# Designing an antibody Fv against a Micrococcales DUF59 domain-containing protein

Target sequence: MTPPRTTAEPAGDERMRQLQAARDALSYVFDPELEVDLVNLGLVYGIEHDADGTIVLTLTLTTPECPLTHRIEQDIDFHLKHVVPAYRISWVWIPRWHEGLITEEGRDMLLTAGYRVSVRKFGL

Starting Fv, numbered sequentially along each chain: VH: QVQLQQSGSEMARPGASVKLPCKASGDTSTNYAVHWVKQRHGHGPEWIGNIYTSYDLINYAEKFKNKVTLTVDRSSRTVYMHLSRLTSEDSAVYYCTRRLFGVPKTYWGQGTSLTVSS VL: DILMTQTPLSLPVSLGDQASISCRSSQNIEGILGYNALEWYLQRPGQSPKLLIYKASNRDSGVPDRFSGSGSGTDFTLKISRVEAEDLGIYYCFQRYRFKGTFGGGTKLEIK

Backbone model:
């Protein structure tokens, strides 16, 4: 049970800063197959604090059988370990990732790289 | 424009080791892959392996897995290919190539000619 | 490792002919989003390989439109609509599916 907020304005600002810093850090972490960052591929399903104040990164991948989950975790740690006080990763495979989750910027990156992504077919 | 600097020639004796540099200039990108290619005179190219510099993700062709080690020095933007236990079969031109993430452009070095002789 | 088989090994032509080179992979190399992880290179004597086609069908910058790539999955083709003298040399396909690569054995395009 979360205690009531009384004088938590500084703590609330710090929590929001931590969430934004985590999201920004994830934009430097790339899917090594598609060569686009996790944020622009729509692989970040959520970033939020748990009851203990630990940041929970709810992440997926383009395929659930990706053998490189550990290496992606290492890159996340490199970018996050000095940015937020505590985090953990929650890998989820439902709902399944699909190309409609790719941001507009991510689609532009993929088109430039020579992929044939569907233009706004699912996410207009 | 990205340029890849390789040494022109290297000589070594059988049984020794050698360290071949591939230095990038012309940009400040930190997200890229460097691939290495071996080509012996009169033969087709062979893919050796790659290194993804952001992840320290390193992959080798099975043939080279116990011959080659790839490393990166990010401060100098140099990737090194270490070849061990050299034999005459290692005499070849070794190319490095570089591909930045999200860009459909591949840059080739001019190659290092390695000669292994007793 | 994924094997890449090229045919023919040698392709004699006259200038102006159409040429067609085949490359077959030992497994499907179609990645996520349906891309095919296949490249075509031309190597002339004394030079490094030069990229012609990436992702099976995209021409690299500066490559003439007489070069076209096609295919998906395991079977890929490079076509040259009208062979010119500068097109002579050895053509290699290269797969880069996921994180590893393999070159094909090569096809020598030469004058009859």
């Amino acid at each position: 049970m979360t205690p009531p907020r009384t004088t938590a304005e500084p703590a609330g600002d710090e929590r929001m800063r931590q969430l934004q810093a985590a999201r920004d850090a994830l934009s430097y972490v790339f899917d090594p197959e598609l060569e686009v960052d996790l944020v622009n591929l729509g692989l970040v399903y959520g970033i939020e604090h748990d009851a203990d104040g630990t940041i929970v990164l709810t992440l997926t991948l383009t395929t659930p059988e990706c053998p490189l989950t550990h290496r992606i975790e290492q890159d996340i740690d490199f970018h996050l370990k000095h940015v937020v006080p505590a985090y953990r990763i929650s890998w989820v495979w439902i709902p399944r990732w699909h190309e409609g989750l790719i941001t507009e910027e991510g689609r532009d990156m993929l088109l430039t790289a020579g992929y044939r992504v569907s233009v706004r077919k699912f996410g207009l | 424009q990205v340029q890849l600097q390789q040494s022109g020639s290297e000589m070594a004796r059988p049984g020794a080791s050698v360290k071949l540099p591939c230095k990038a200039s012309g940009d400040t990108s930190t997200n890229y892959a460097v691939h290495w290619v071996k080509q012996r005179h009169g033969h087709g190219p062979e893919w050796i392996g790659n290194i993804y510099t952001s992840y320290d993700l390193i992959n080798y062709a099975e043939k080279f897995k116990n011959k080659v080690t790839l490393t990166v020095d990010r401060s100098s933007r140099t990737v090194y290919m270490h070849l061990s236990r050299l034999t005459s079969e290692d005499s070849a031109v070794y190319y490095c190539t570089r591909r930045l993430f999200g860009v459909p452009k591949t840059y080739w070095g001019q190659g290092t000619s390695l000669t292994v002789s007793s | 490792d994924i094997l890449m088989t090229q045919t023919p090994l040698s392709l004699p032509v006259s200038l102006g002919d159409q040429a067609s080179i085949s490359c077959r992979s030992s497994q499907n190399i179609e990645g996520i989003l349906g891309y095919n992880a296949l490249e075509w290179y031309l190597q002339r004597p004394g030079q490094s390989p030069k990229l012609l086609i990436y992702k099976a069908s995209n021409r690299d910058s500066g490559v003439p439109d007489r070069f076209s790539g096609s295919g998906s999955g395991t079977d890929f083709t490079l076509k040259i609509s009208r062979v010119e003298a500068e097109d002579l040399g050895i053509y290699y396909c290269f797969q880069r599916y996921r994180f590893k690569g393999t070159f094909g054995g090569g096809t020598k395009l030469e004058i009859k």

All structures and effects on binding described here are computed, not measured.

## Around target Phe30 and Glu33

What does VH N31F do together with VL G31F/Y35I?

Prediction: Binding is predicted to be severely impaired. Originally, VH Asn31 rests against target Phe30, VL Gly31 grazes target Glu33, and VL Tyr35 hydrogen-bonds to that glutamate while touching target Tyr115. Isoleucine cannot supply this bond, but the variant has no reliable pose, so the cause is uncertain.

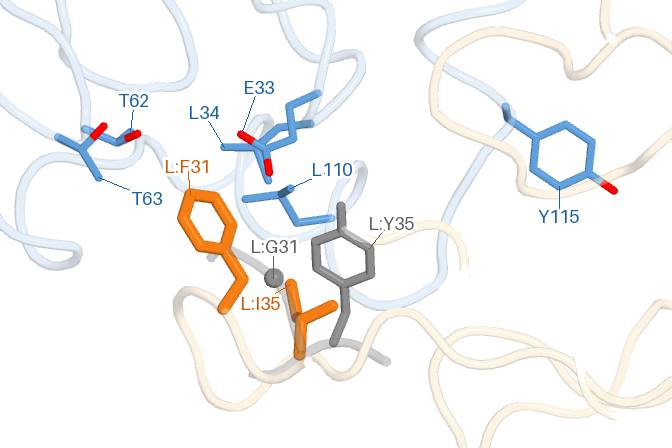
VL G31F/Y35I near target Glu33, Leu34 and Tyr115, with old side chains gray, new ones orange and target residues blue. Throughout, dashed lines are the polar contacts of just the one model drawn; only those that persist from model to model count as bonds in the text.

How does VH Y55W with VL G31E compare with the starting design?

Prediction: The modelled interface deteriorates. VH Trp55 still lies against target Pro32 and Asp75 but lacks the tyrosine's hydrogen bond to the target Phe30 backbone. VL Glu31 puts a negative charge beside target Glu33, which loses its bond to VL Tyr35. Either the missing bonds or the repulsion could be responsible.

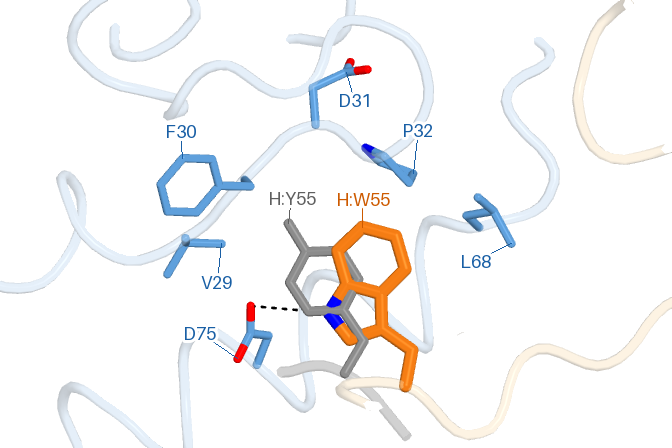
VH Y55W beside target Phe30, Pro32 and Asp75.

What follows from VH F101L alone?

Prediction: This mutation is predicted to be very harmful. VH Phe101 sits against target Phe30 and Glu35, and with leucine the complex cannot be modelled confidently. Leucine is also hydrophobic, so the ring's size and flat face probably matter.

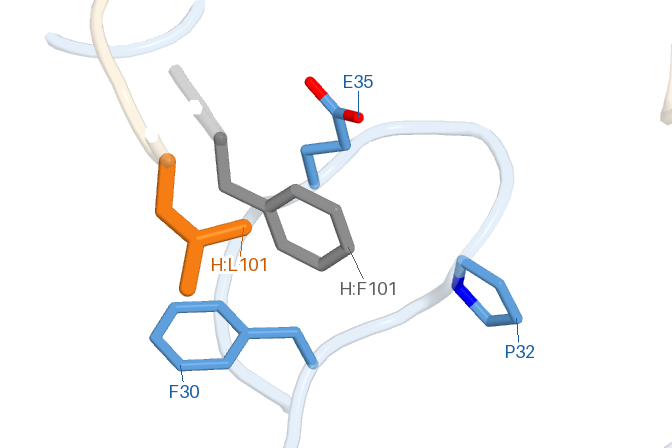
VH F101L with target Phe30, Pro32 and Glu35.

And from VH N31H?

Prediction: It is predicted to improve binding. Histidine keeps the asparagine's contact with target Phe30 and adds a hydrogen bond to the target Tyr28 backbone. A polar ring seems to suit a site offering an aromatic neighbour and hydrogen-bond partners. This variant becomes the best design so far.

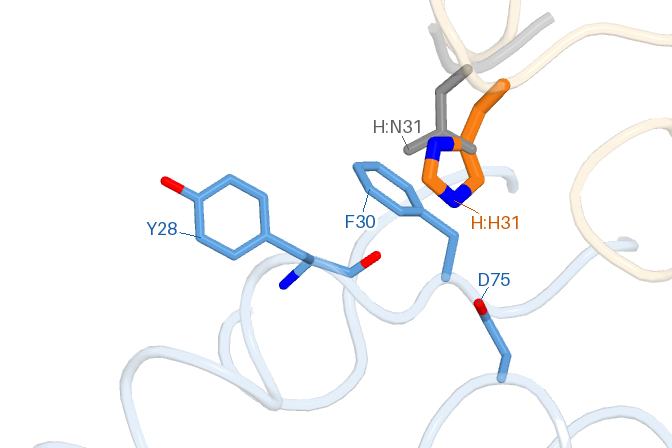
VH N31H among target Tyr28, Phe30 and Asp75.

## CDR-L1 and the target loops

What happens when VL I32Q/F99R is added?

Prediction: The pair is predicted to impair binding. VL Gln32 trades the isoleucine's packing against target Leu34 and Thr62 for a hydrogen bond to that threonine. In CDR-L3, VL Arg99 still touches target Leu68 but gives up the ring's contacts with target Pro32 and Glu33. New polar contacts, including a salt bridge from VL Arg96 to target Glu35, apparently cannot repay the lost packing.

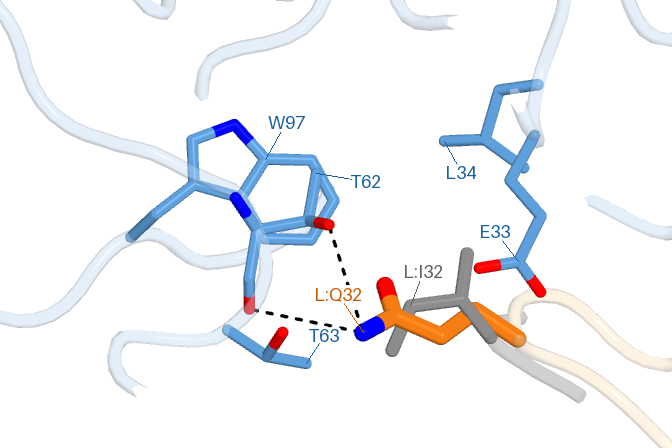
VL I32Q near target Glu33, Leu34 and Thr62.

What about VH L57W with VL I32T?

Prediction: The modelled interface improves, and both mutations are kept. Where VH Leu57 reaches only target Leu68, the broader tryptophan also covers target Pro32 and Arg71. VL Thr32, branched like isoleucine, preserves packing with target Leu34 and Thr62, adds target Trp97, and hydrogen-bonds to target Glu33 through backbone and side chain. Either mutation could account for the gain.

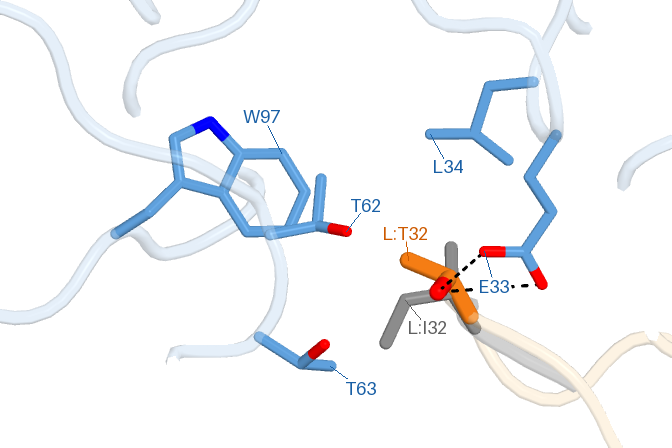
VL I32T with target Glu33, Leu34, Thr62 and Trp97.

How does this design respond to VL Y35I by itself?

Prediction: The mutation is predicted to be harmful. Isoleucine maintains contact with target Tyr115 but neither touches nor hydrogen-bonds to target Glu33. Elsewhere, VH His31, now bonded to target Asp75, switches back to the target Tyr28 backbone. The tyrosine's reach and hydroxyl appear to be what is missed.

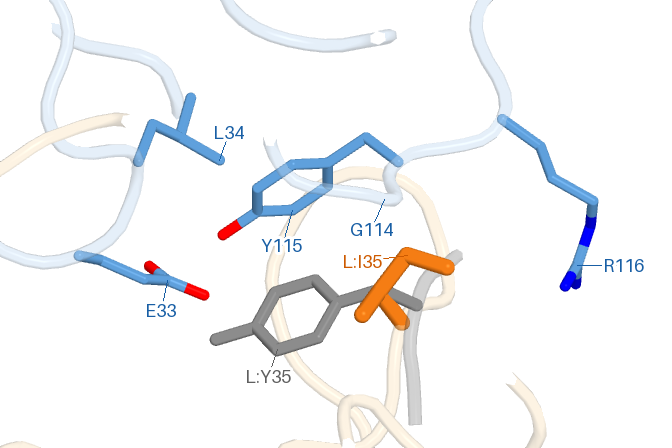
VL Y35I beside target Glu33 and Tyr115.

What is the effect of VL G31R/T32P/Y54F?

Prediction: The modelled interface deteriorates sharply. VL Arg31 gains a salt bridge to target Glu33, but VL Pro32, lacking a backbone NH and a hydroxyl, loses the threonine's bonds to that residue and packs only against target Thr63. Framework position VL 54 skims target Ala113 and Gly114 with either ring. Proline is the likeliest cause, though it is not tested alone.

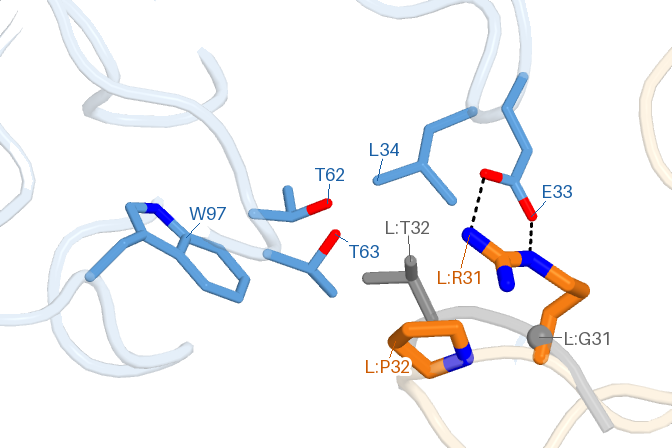
VL G31R/T32P near target Glu33, Thr62 and Thr63.

## CDR-H3 and target Glu35

How does VH G102S fare alongside VL Y54R?

Prediction: Together they are predicted to impair binding greatly. The backbone of VH Gly102 hydrogen-bonds to target Glu35, whereas serine loses that bond and only brushes target Thr112. VL Arg54 gains a bond to the target Ala113 backbone, but VH Phe101 loses target Pro32 and VL Leu33 loses target Trp97. Glycine may permit a loop shape that a side chain disturbs.

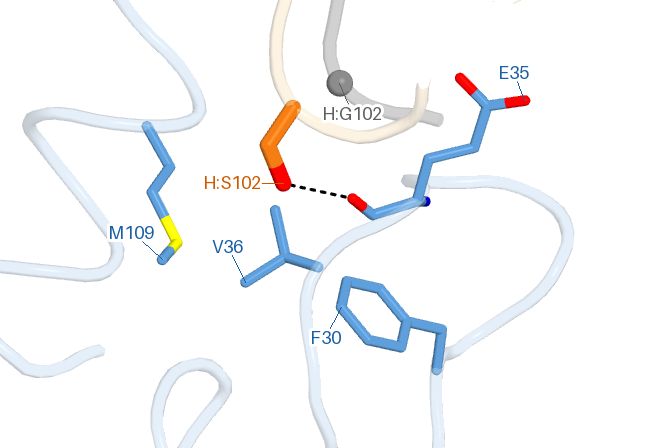
VH G102S with target Phe30, Glu35, Val36 and Met109.

What comes of VH T53A/R99H with VL R96S?

Prediction: The combination is predicted to be helpful and becomes the best design so far. VH Arg99 hardly reaches target Glu35, while histidine lies against it and forms a hydrogen bond, suggesting that fit matters more here than a full positive charge. VH 53 and VL 96 make no steady target contact before or after, although indirect contributions remain possible.

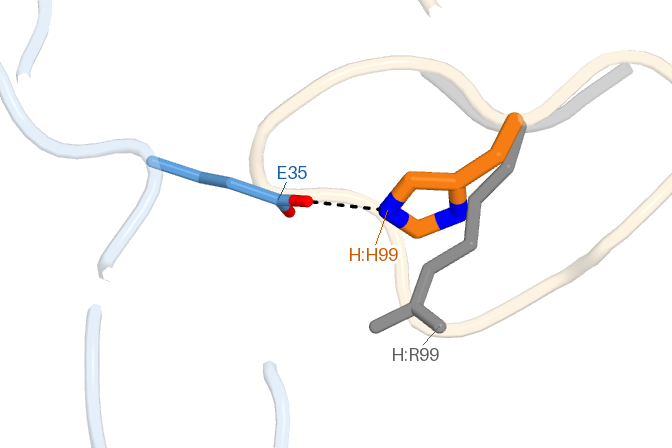
VH R99H beside target Glu35.

What if VH F101S/G102F and VL L33T are introduced next?

Prediction: They are predicted to be highly harmful, and no dependable pose emerges. The mutations remove the VH Phe101 ring from target Phe30, Pro32 and Glu35 and add bulk where VH Gly102 bonds to that glutamate. They also shorten VL Leu33, which nestles among target Leu34, Trp97, Glu99 and Ile102. Any of these could contribute.

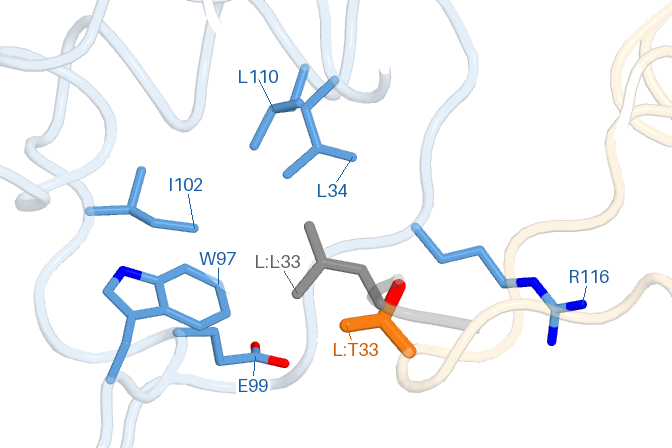
VL L33T, overlaid on the earlier design's pose, near target Leu34, Trp97, Glu99 and Ile102.

What do VH Y52R/F101T and VL G31D do?

Prediction: Predicted binding is badly impaired, and the Fv cannot be placed with confidence. VH Tyr52 and VL Gly31 have only glancing contact with target Pro32 and Glu33, respectively. Losing VH Phe101 may suffice, as the leucine variant suggests, and aspartate could also repel target Glu33.

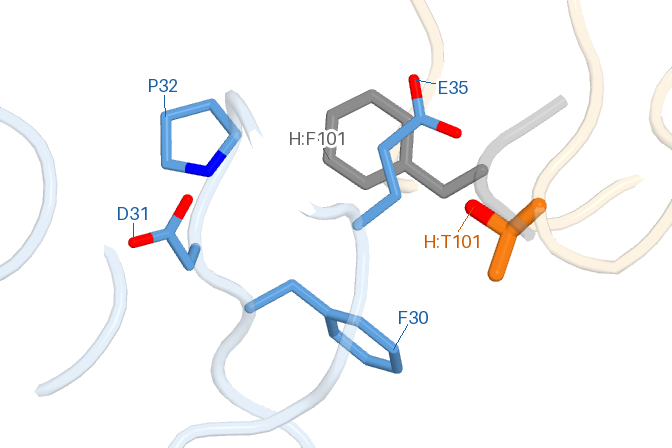
VH F101T, overlaid on the earlier design's pose, with target Phe30, Pro32 and Glu35.

How does VH F101L behave with VL T32S/G34P?

Prediction: The modelled interface deteriorates greatly. VH Leu101 retains target Phe30 and Glu35 but loses target Pro32. VL Ser32 keeps the hydrogen bonds to target Glu33 yet, without threonine's methyl group, no longer packs against target Leu34, Thr62 or Trp97. VL Pro34 stays peripheral, like the glycine. Thinner packing is a plausible explanation, and proline may also strain CDR-L1.

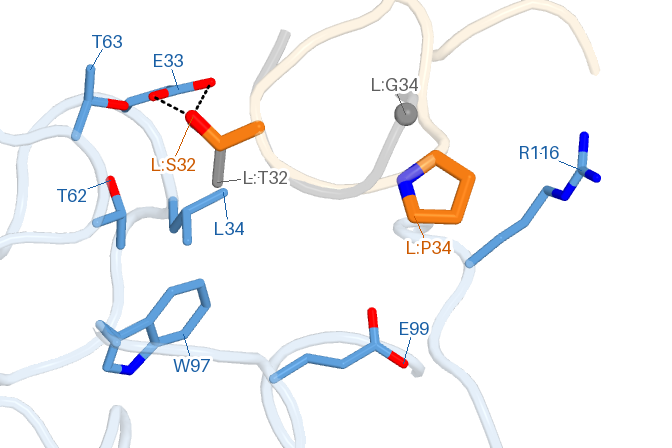
VL T32S/G34P near target Glu33, Leu34, Trp97 and Arg116.

## CDR-H1, CDR-H2 and the VL loops

What happens when VH H31N and VL T32I restore the starting residues?

Prediction: The reversal is predicted to impair binding. Packing survives at both positions, but VH Asn31 lacks the histidine's hydrogen bond to target Asp75, and VL Ile32 lacks the threonine's bonds to target Glu33. VL Asn58 also loses its bond to the target Gly114 backbone. These polar contacts seem to add something beyond packing.

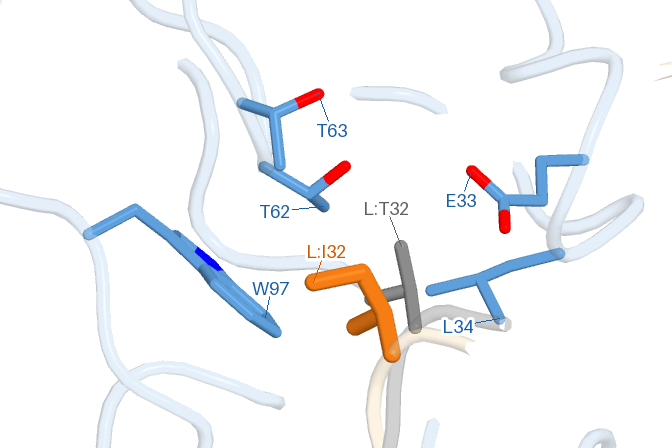
VL T32I with target Glu33, Leu34, Thr62 and Trp97.

What results from VH Y52N/Y55F with VL G34A?

Prediction: This set is predicted to be very harmful and yields no trustworthy pose. VH Tyr55 packs against target Pro32, Arg71 and Asp75, and phenylalanine lacks the hydroxyl that bonds to the target Phe30 backbone. VH Tyr52 and VL Gly34 scarcely meet the target but could shape their loops, so the hydroxyl cannot take sole blame.

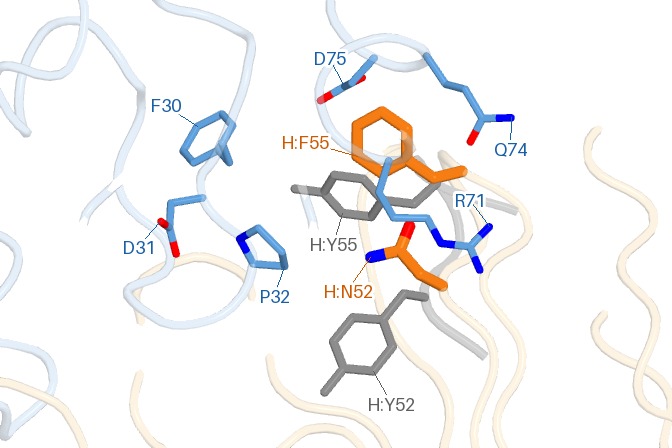
VH Y52N/Y55F, overlaid on the earlier design's pose, near target Phe30, Pro32, Arg71 and Asp75.

How about VH A53V/D56E with VL Y97F?

Prediction: The mutations are predicted to be harmless but bring no clear gain, so they are not kept. VH Asp56 only grazes target Arg71, and its replacement makes no steady contact. VH 53 and VL 97 have no lasting target contact either way, which probably explains the tolerance.

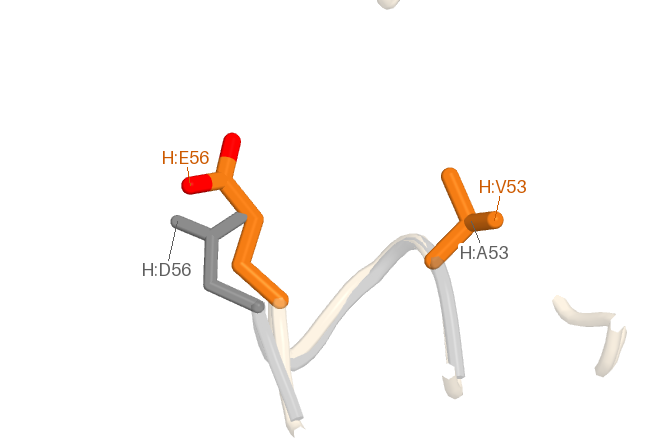
VH A53V/D56E, with no target residue close enough to draw.

## What this target wants from a binder

The best design overall carries VH N31H/T53A/L57W/R99H and VL I32T/R96S. Its interface is confidently modelled, and its predicted binding is much improved over the start.

Final sequences: VH: QVQLQQSGSEMARPGASVKLPCKASGDTSTHYAVHWVKQRHGHGPEWIGNIYASYDWINYAEKFKNKVTLTVDRSSRTVYMHLSRLTSEDSAVYYCTRHLFGVPKTYWGQGTSLTVSS VL: DILMTQTPLSLPVSLGDQASISCRSSQNIEGTLGYNALEWYLQRPGQSPKLLIYKASNRDSGVPDRFSGSGSGTDFTLKISRVEAEDLGIYYCFQSYRFKGTFGGGTKLEIK

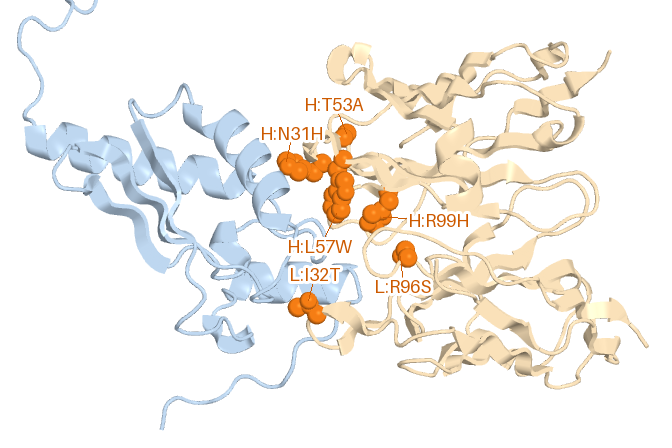
The final complex, with the target pale blue, the binder pale orange and side chains that differ from the start as orange spheres.

The predictions favor surrounding the target's Phe30–Glu35 loop with rings and well-placed hydrogen bonds. Aromatic packing comes from VH Phe101, Tyr55 and Trp57 and from VL Phe99, with the clearest evidence for VH Phe101. VL Leu33 adds hydrophobic contact near target Leu34 and Trp97.

Polar sites favor side chains that pack and hydrogen-bond at once: VL Thr32 and Tyr35 at target Glu33, VH His99 at target Glu35, and VH His31 beside target Phe30 and Asp75.

The predictions argue against removing the VH Phe101 ring or making VL Tyr35 aliphatic. On evidence from combined mutations only, they also disfavor replacing VH Tyr55 or Gly102, placing an acid at VL 31, and giving up either packing or hydrogen bonds at VL 32.